Recognition of an Acinetobacter AraC/XylS-type domain by a helical minibinder

The target was an Acinetobacter protein containing an AraC/XylS-type helix-turn-helix domain, and the sequence used may represent one domain of it. The binder had 80 residues.

Target sequence: MQIRRQLLLQPPSQWDELKEIAQQLNMSTATIQRRLKQEGVSYQQLKNDIRCDIAIERLSKSNDSIQNISDDLHFHDPSAFHRAFKKWTGVSPGSYRKSSPNKKKRLGHLE

Starting binder sequence: SDDEVEAQMERLLAELEPIHPALYPVMRLAFEQFRALRAAGGSAEQIAKARASMEQVLENAPQRVRIRRSYLRRVREGRQ

Here is the predicted structure of the unmutated complex.
């Protein structure tokens, strides 16, 4: 999907209104909305899907604080991020990080 | 019912595993926590709360799968 590719060229904190994405893709907003509707998804759902993917990667592959992840993904505050991540995945960000395959790398610094 | 939620989650996870390997283990963890709570005989309130969480995941799943499949199709076509 061209829209997903265009969003990934920018950090999530800079993701623009649908009008600006339409301009970047040289399409009308009506055309973009029609294509999204044909796939049964909204622009907000697409943005949230990408946020979820980035969050999972950062939680498993980095020591970034929950605050920093939340800010970089353009959430109002860490509580909003916590609620969204749990809504999308069924577990809290902290619970997932604690159980992540990379957990041993973090604990190895303490031994 | 709790059994129906488990069946739906198993179907979702089987569908998700080949197409979204990053999301799969996160949702698998959530599902196994739900199953463990049920097996341990958690309170009716605890189980109802966990069931509601699983139902919310299932409610959002069709859109998540459609977005992921659309992305994978475009990546394959873009290589040709």
């Amino acid at each position: 999907m061209q829209i997903r590719r265009q969003l990934l060229l920018q950090p999530p904190s800079q993701w623009d209104e649908l009008k600006e994405i339409a301009q970047q893709l040289n399409m009308s907003t009506a055309t973009i909305q029609r294509r999204l509707k044909q796939e049964g998804v909204s622009y907000q759902q697409l943005k949230n899907d990408i946020r979820c993917d980035i969050a999972i990667e950062r939680l498993s592959k980095s020591n970034d604080s929950i605050q920093n992840i939340s800010d970089d993904l353009h959430f109002h505050d860490p509580s909003a991020f916590h609620r969204a991540f749990k809504k999308w995945t069924g577990v809290s960000p902290g619970s997932y990080r604690k159980s992540s395959p990379n957990k041993k790398k973090r604990l190895g610094h303490l031994e | 019912s709790d059994d129906e939620v488990e069946a739906q989650m198993e179907r979702l996870l089987a569908e998700l595993e080949p197409i979204h390997p990053a999301l799969y283990p996160v949702m698998r963890l959530a599902f196994e926590q739900f199953r463990a709570l049920r097996a341990a005989g958690g309170s009716a309130e605890q189980i109802a709360k966990a069931r509601a969480s699983m139902e919310q995941v299932l409610e959002n799943a069709p859109q998540r799968v459609r977005i992921r499949r659309s992305y994978l199709r475009r990546v394959r076509e873009g290589r040709q």

The target's site included a largely nonpolar patch (Ile56, Phe85, Thr89, Val91, Tyr96), faced mainly by binder helix 2. Binder helix 3 ran past the patch's edge, acidic Asp49 and Glu39, and the target's N-terminus. All structures and binding outcomes were computed, not measured. Each variant was compared with the template, the best design up to that point.

(1) The pair p.Val57Leu/p.Arg64Tyr probably left the binder holding the target far less tightly, according to the prediction. In the template's helix 3, Val57 rested on target Thr89, while Arg64 formed a salt bridge with target Asp49 and a hydrogen bond to the Trp88 backbone. The variant could not be placed reliably. Tyrosine cannot supply arginine's charge, but neither substitution could be blamed alone, and both were dropped.

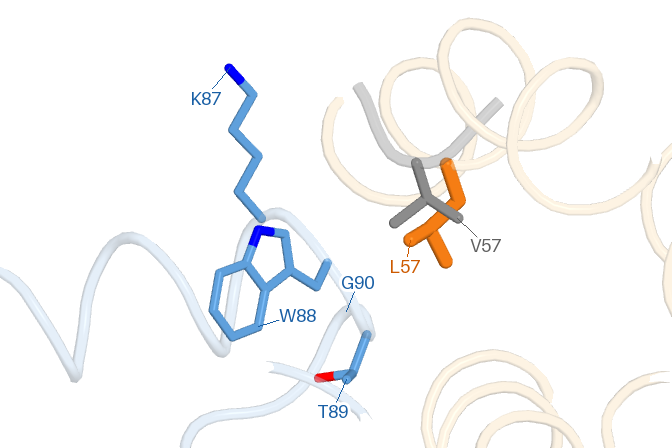
Binder p.Val57Leu near target Lys87, Trp88, Thr89 and Gly90, with the old side chain gray, the new one orange and target residues blue. Each close-up shows one of several predicted models, with close polar atoms joined by dashes; the text follows the consensus of the predictions, so the two can differ.

(2) Variant p.Ala30Gly gave a predicted gain in affinity. Ala30, in helix 2, had lain against target Gly90 and Val91, which glycine only grazed, and binder Leu29 lost contact with target Ser99. Thinner contacts did not explain the gain, although removing a methyl group may have let the helix settle more comfortably against this target loop. Gly30 entered the template.

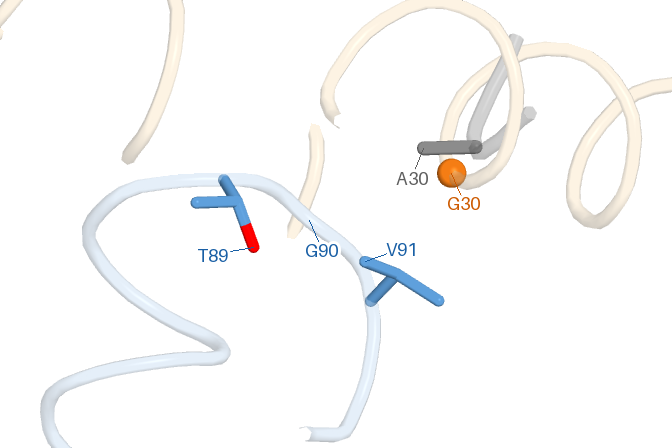
Binder p.Ala30Gly beside target Thr89, Gly90 and Val91.

(3) Swapping in p.Leu23Phe/p.Tyr71Trp was predicted to make a much weaker binder. In helix 2, Leu23 had touched target Ile56, and phenylalanine reached Cys52 and Thr89 as well. In helix 3, tryptophan leaned on target Arg4, which Tyr71 had only skimmed. However, binder Met27 lost target Thr89, and binder Arg64 lost its hydrogen bond to Trp88. The larger rings may have displaced their neighbours, and neither was kept.

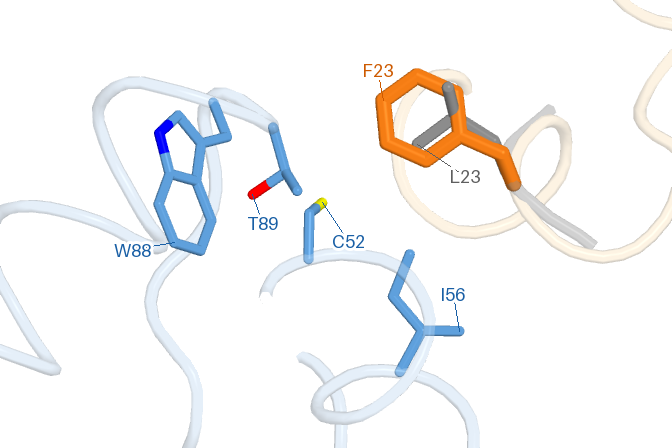
Binder p.Leu23Phe with target Cys52, Ile56, Trp88 and Thr89.

(4) For p.Val57Tyr/p.Arg74Tyr, the computed verdict was greatly worsened binding. Val57 had sat on target Thr89, whereas Arg74, late in helix 3, had scarcely reached target Met1 and Gln2. No dependable arrangement of the complex emerged. A ring may have been too large for valine's place, but the paired change left this unproven. The template stood.

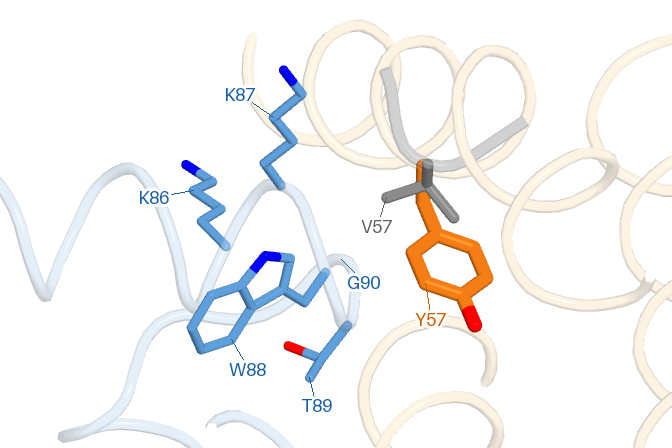
Binder p.Val57Tyr facing target residues Lys86 to Gly90.

(5) With p.Val26Ile/p.Ser70Gly, recognition was expected to deteriorate sharply. Val26, in helix 2, had nestled among target Ile56, Phe85, Thr89 and Tyr96, and Ser70, in helix 3, had hydrogen-bonded to target Glu39. The variant's position on the target was uncertain. Isoleucine could have crowded the patch, or glycine could have loosened the helix. Both were discarded.

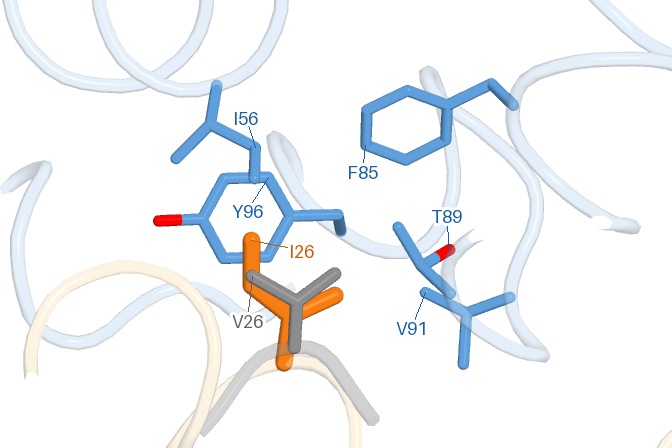
Binder p.Val26Ile among target Ile56, Phe85, Thr89, Val91 and Tyr96.

(6) As far as predicted binding went, p.Gln33Glu was about neutral. Both side chains at this helix 2 position merely brushed target Val91 and Ser95, although binder Leu29 regained target Ser99. The new charge apparently had little to engage at this margin, and Gln33 stayed.

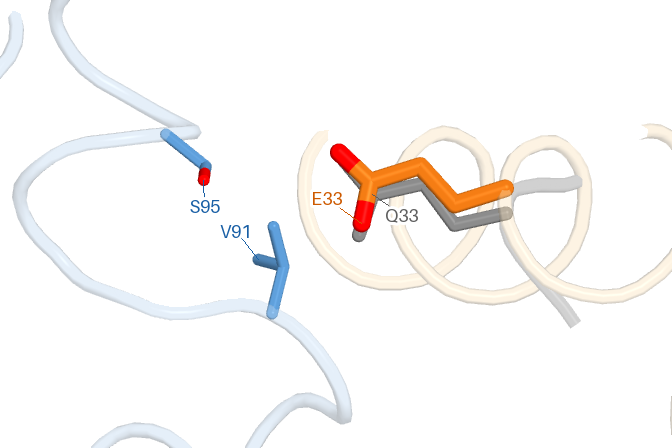
Binder p.Gln33Glu near target Val91 and Ser95.

(7) In the model, p.Ile67Leu/p.Arg74Glu probably left the binder holding the target more tightly. Leu67, in helix 3, kept isoleucine's contacts with target Val41, Leu46 and Asp49. Where Arg74 had made only glancing contact, glutamate lay against target Met1, hydrogen-bonded to its backbone and formed a salt bridge with Arg5. A hydrogen-bond acceptor plausibly suited the target's N-terminus better than arginine, though the two substitutions' shares were not separated. Both joined the template.

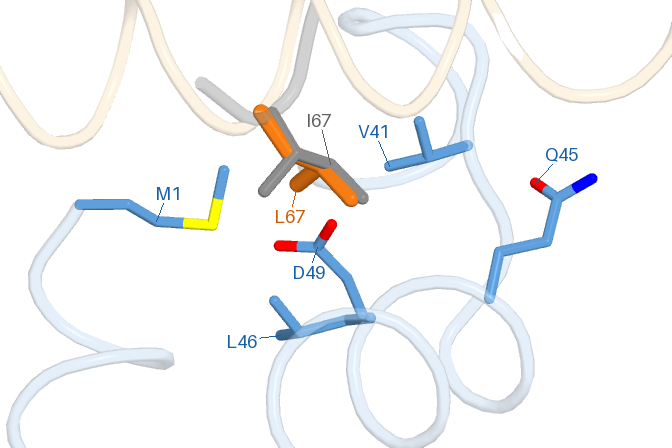
Binder p.Ile67Leu with target Met1, Val41, Gln45, Leu46 and Asp49.

(8) Variant p.Glu74Trp brought a predicted loss of affinity. Tryptophan lay against target Met1 and Arg5 but made neither glutamate's backbone hydrogen bond nor its salt bridge. Broad surface contact seemed a poor replacement for polar anchoring, and Glu74 was retained.

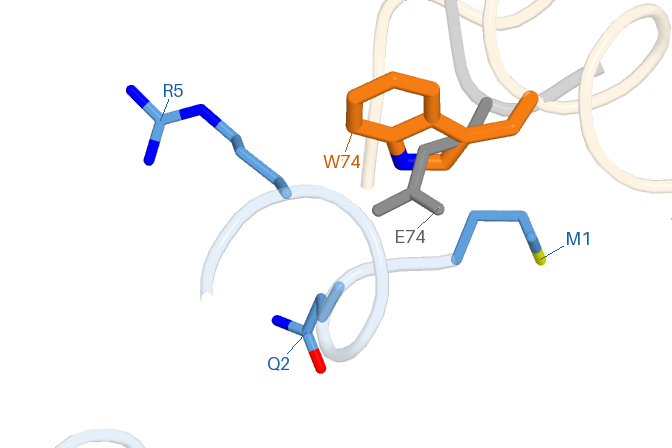
Binder p.Glu74Trp beside target Met1, Gln2 and Arg5.

(9) Swapping in p.Arg66Tyr gave a binder predicted to be about equally good. Arg66, in helix 3, had touched target Gly40 and hydrogen-bonded to the backbones of Glu39 and Gly40. Tyrosine instead rested on Glu39, while the backbone of binder Leu67 gained a hydrogen bond to target Arg4. These changes may have offset one another, and the template kept Arg66.

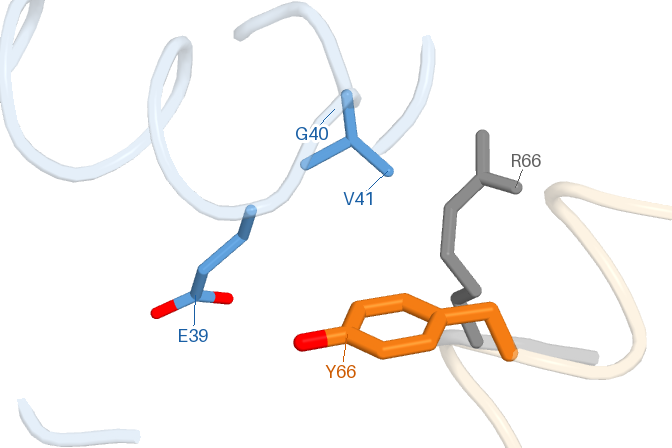
Binder p.Arg66Tyr alongside target Glu39, Gly40 and Val41.

(10) The computed verdict on p.Met27Trp/p.Arg64Glu was far poorer binding. Met27, in helix 2, had contacted target Thr89, and Arg64 had engaged target Asp49, Cys52 and the Trp88 backbone. No trustworthy binding mode was found. Glutamate would be expected to repel Asp49, and tryptophan may have crowded Thr89, so either could have contributed. Neither was adopted.

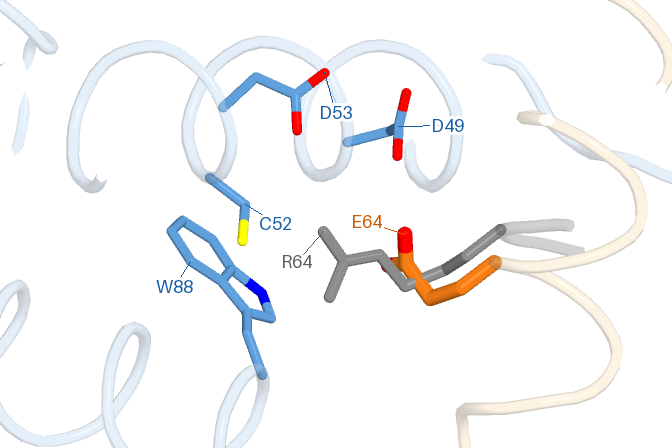
Binder p.Arg64Glu with target Asp49, Cys52, Asp53 and Trp88.

(11) With p.Ala22Tyr/p.Val57Asn, recognition was predicted to deteriorate greatly. In the loop before helix 2, Ala22 had just reached target Ile56, and tyrosine made only faint contact with Ile56 and Lys61. Asn57 exchanged valine's packing on target Thr89 for a hydrogen bond to its backbone. Binder Met27 also lost Thr89, and binder Arg64 lost target Cys52. The new bond perhaps failed to repay the lost nonpolar contact, although Tyr22 may have shared responsibility. The pair was set aside.

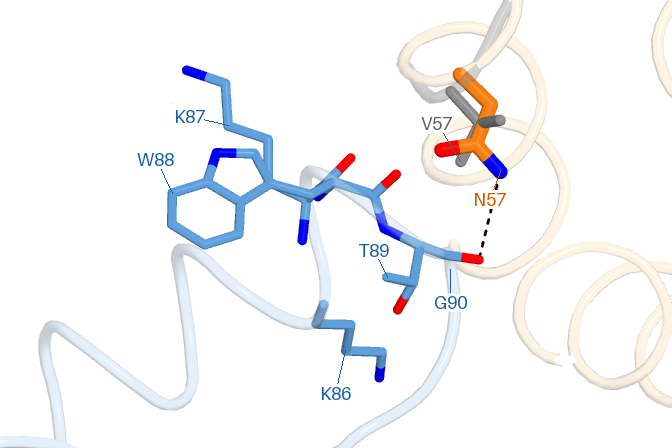
Binder p.Val57Asn facing target residues Lys86 to Gly90.

(12) For modelled binding, p.Arg64Asn was detrimental. Short, neutral asparagine hardly reached target Trp88, giving up arginine's hydrogen bond there, its salt bridge with Asp49 and its contact with Cys52. Binder Glu74 also lost its salt bridge with target Arg5. This single substitution suggested that position 64 needed reach and positive charge, consistent with the earlier pairs containing tyrosine or glutamate there. Arg64 remained.

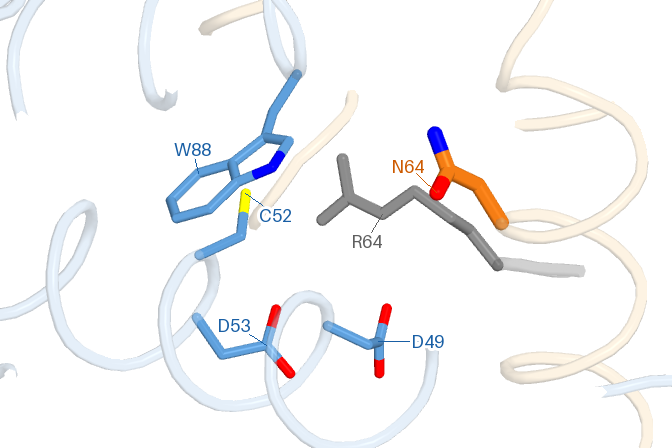
Binder p.Arg64Asn with target Asp49, Cys52, Asp53 and Trp88.

(13) By prediction, p.Val26Leu probably left the binder attached less tightly. Leucine kept valine's contacts with target Ile56, Phe85, Thr89 and Tyr96 and added Val91, while binder Leu23 gained Thr89. However, binder Leu29 lost Tyr96, Val57 lost Thr89, and Arg64 lost its hydrogen bond to Trp88. The larger side chain appeared to shift the surrounding interface, as isoleucine might also have done. Val26 was kept.

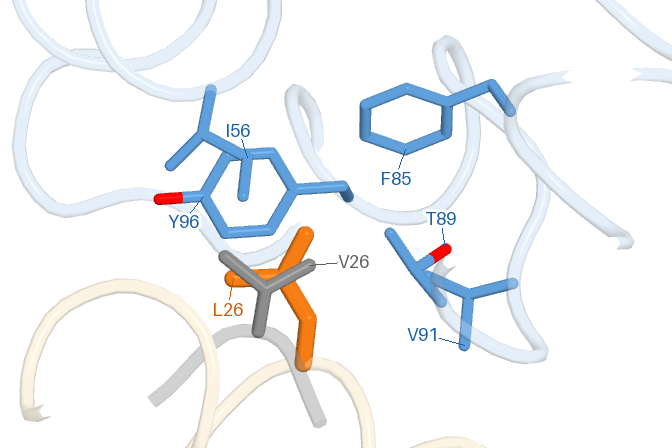
Binder p.Val26Leu among target Ile56, Phe85, Thr89, Val91 and Tyr96.

(14) Variant p.Glu74Gln showed approximate parity in predicted affinity. Glutamine preserved the contact and backbone hydrogen bond with target Met1 but not the salt bridge with Arg5, while binder Arg73 gained a salt bridge with target Glu39. Taken with the tryptophan variant, this suggested that the bond to Met1 mattered more than the charge, although Arg73 may have compensated. Glu74 stayed.

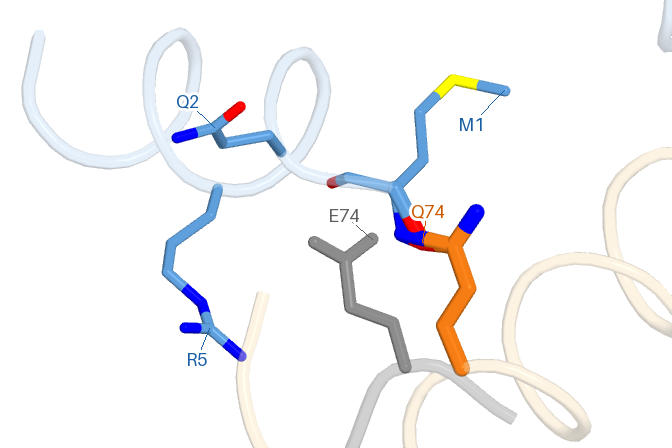
Binder p.Glu74Gln beside target Met1, Gln2 and Arg5.

(15) Swapping in p.Gln56Glu left a binder of much the same predicted strength. Like glutamine, glutamate at this helix 3 position lay against target Lys87, and no salt bridge formed despite the opposite charges. Their similar shapes probably accounted for the result. The template was unchanged.

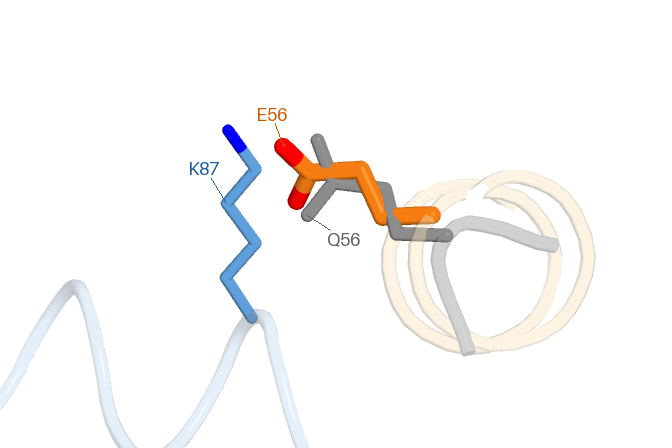
Binder p.Gln56Glu next to target Lys87.

(16) The computed verdict on p.Ser70Arg was essentially steady binding. In this template, Ser70 only skirted target Met1 and Glu39. Arginine pressed against Glu39 and formed a salt bridge with it, but binder Glu74 lost its own with target Arg5. One ion pair may simply have replaced another, and Ser70 was retained.

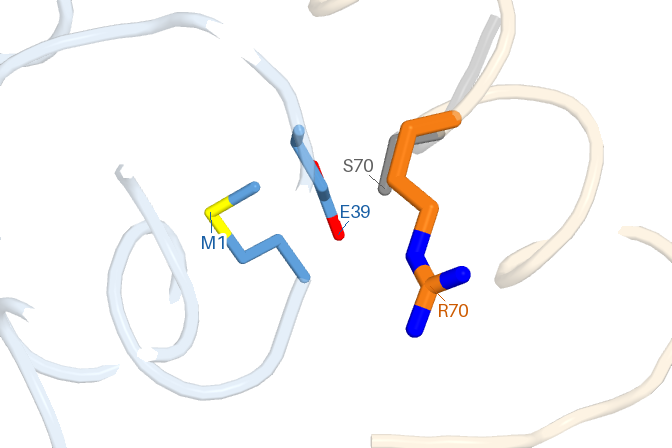
Binder p.Ser70Arg near target Met1 and Glu39.

The best design was variant 7, which carried p.Ala30Gly/p.Ile67Leu/p.Arg74Glu relative to the start. It was predicted to bind far better than the starting binder, and its interface was modelled with confidence.

Final binder sequence: SDDEVEAQMERLLAELEPIHPALYPVMRLGFEQFRALRAAGGSAEQIAKARASMEQVLENAPQRVRLRRSYLREVREGRQ

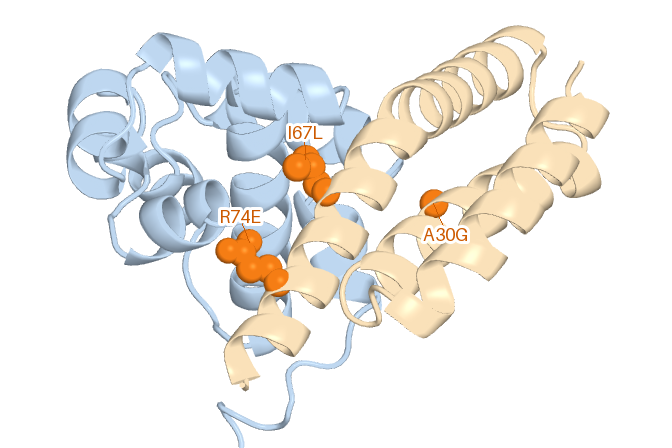
The final complex, with the target pale blue, the binder pale orange and the side chains that differ from the start as orange spheres.

On this target, the predictions favored a compact nonpolar core. Binder Val26 sat at its centre, against target Ile56, Phe85, Thr89 and Tyr96, with binder Leu23, Met27, Leu29 and Val57 around it. Even leucine at position 26 was unfavorable, and glycine was preferred to alanine at position 30, opposite target Gly90 and Val91. Larger or more polar residues at positions 23, 27 and 57 appeared only in poorly performing pairs, so the case against them was less direct.

Along helix 3, the predictions favored a long, positive side chain at position 64, reaching target Asp49 and the Trp88 backbone. The best design also had aliphatic Leu67 against target Val41 and Leu46, and glutamate or glutamine served at position 74 to bond with the Met1 backbone. Binder positions 33, 56, 66 and 70 tolerated the substitutions tried, without gain. The predictions argued against removing arginine from position 64, placing tryptophan at 74, or adding bulk that won local contacts while disturbing their neighbours.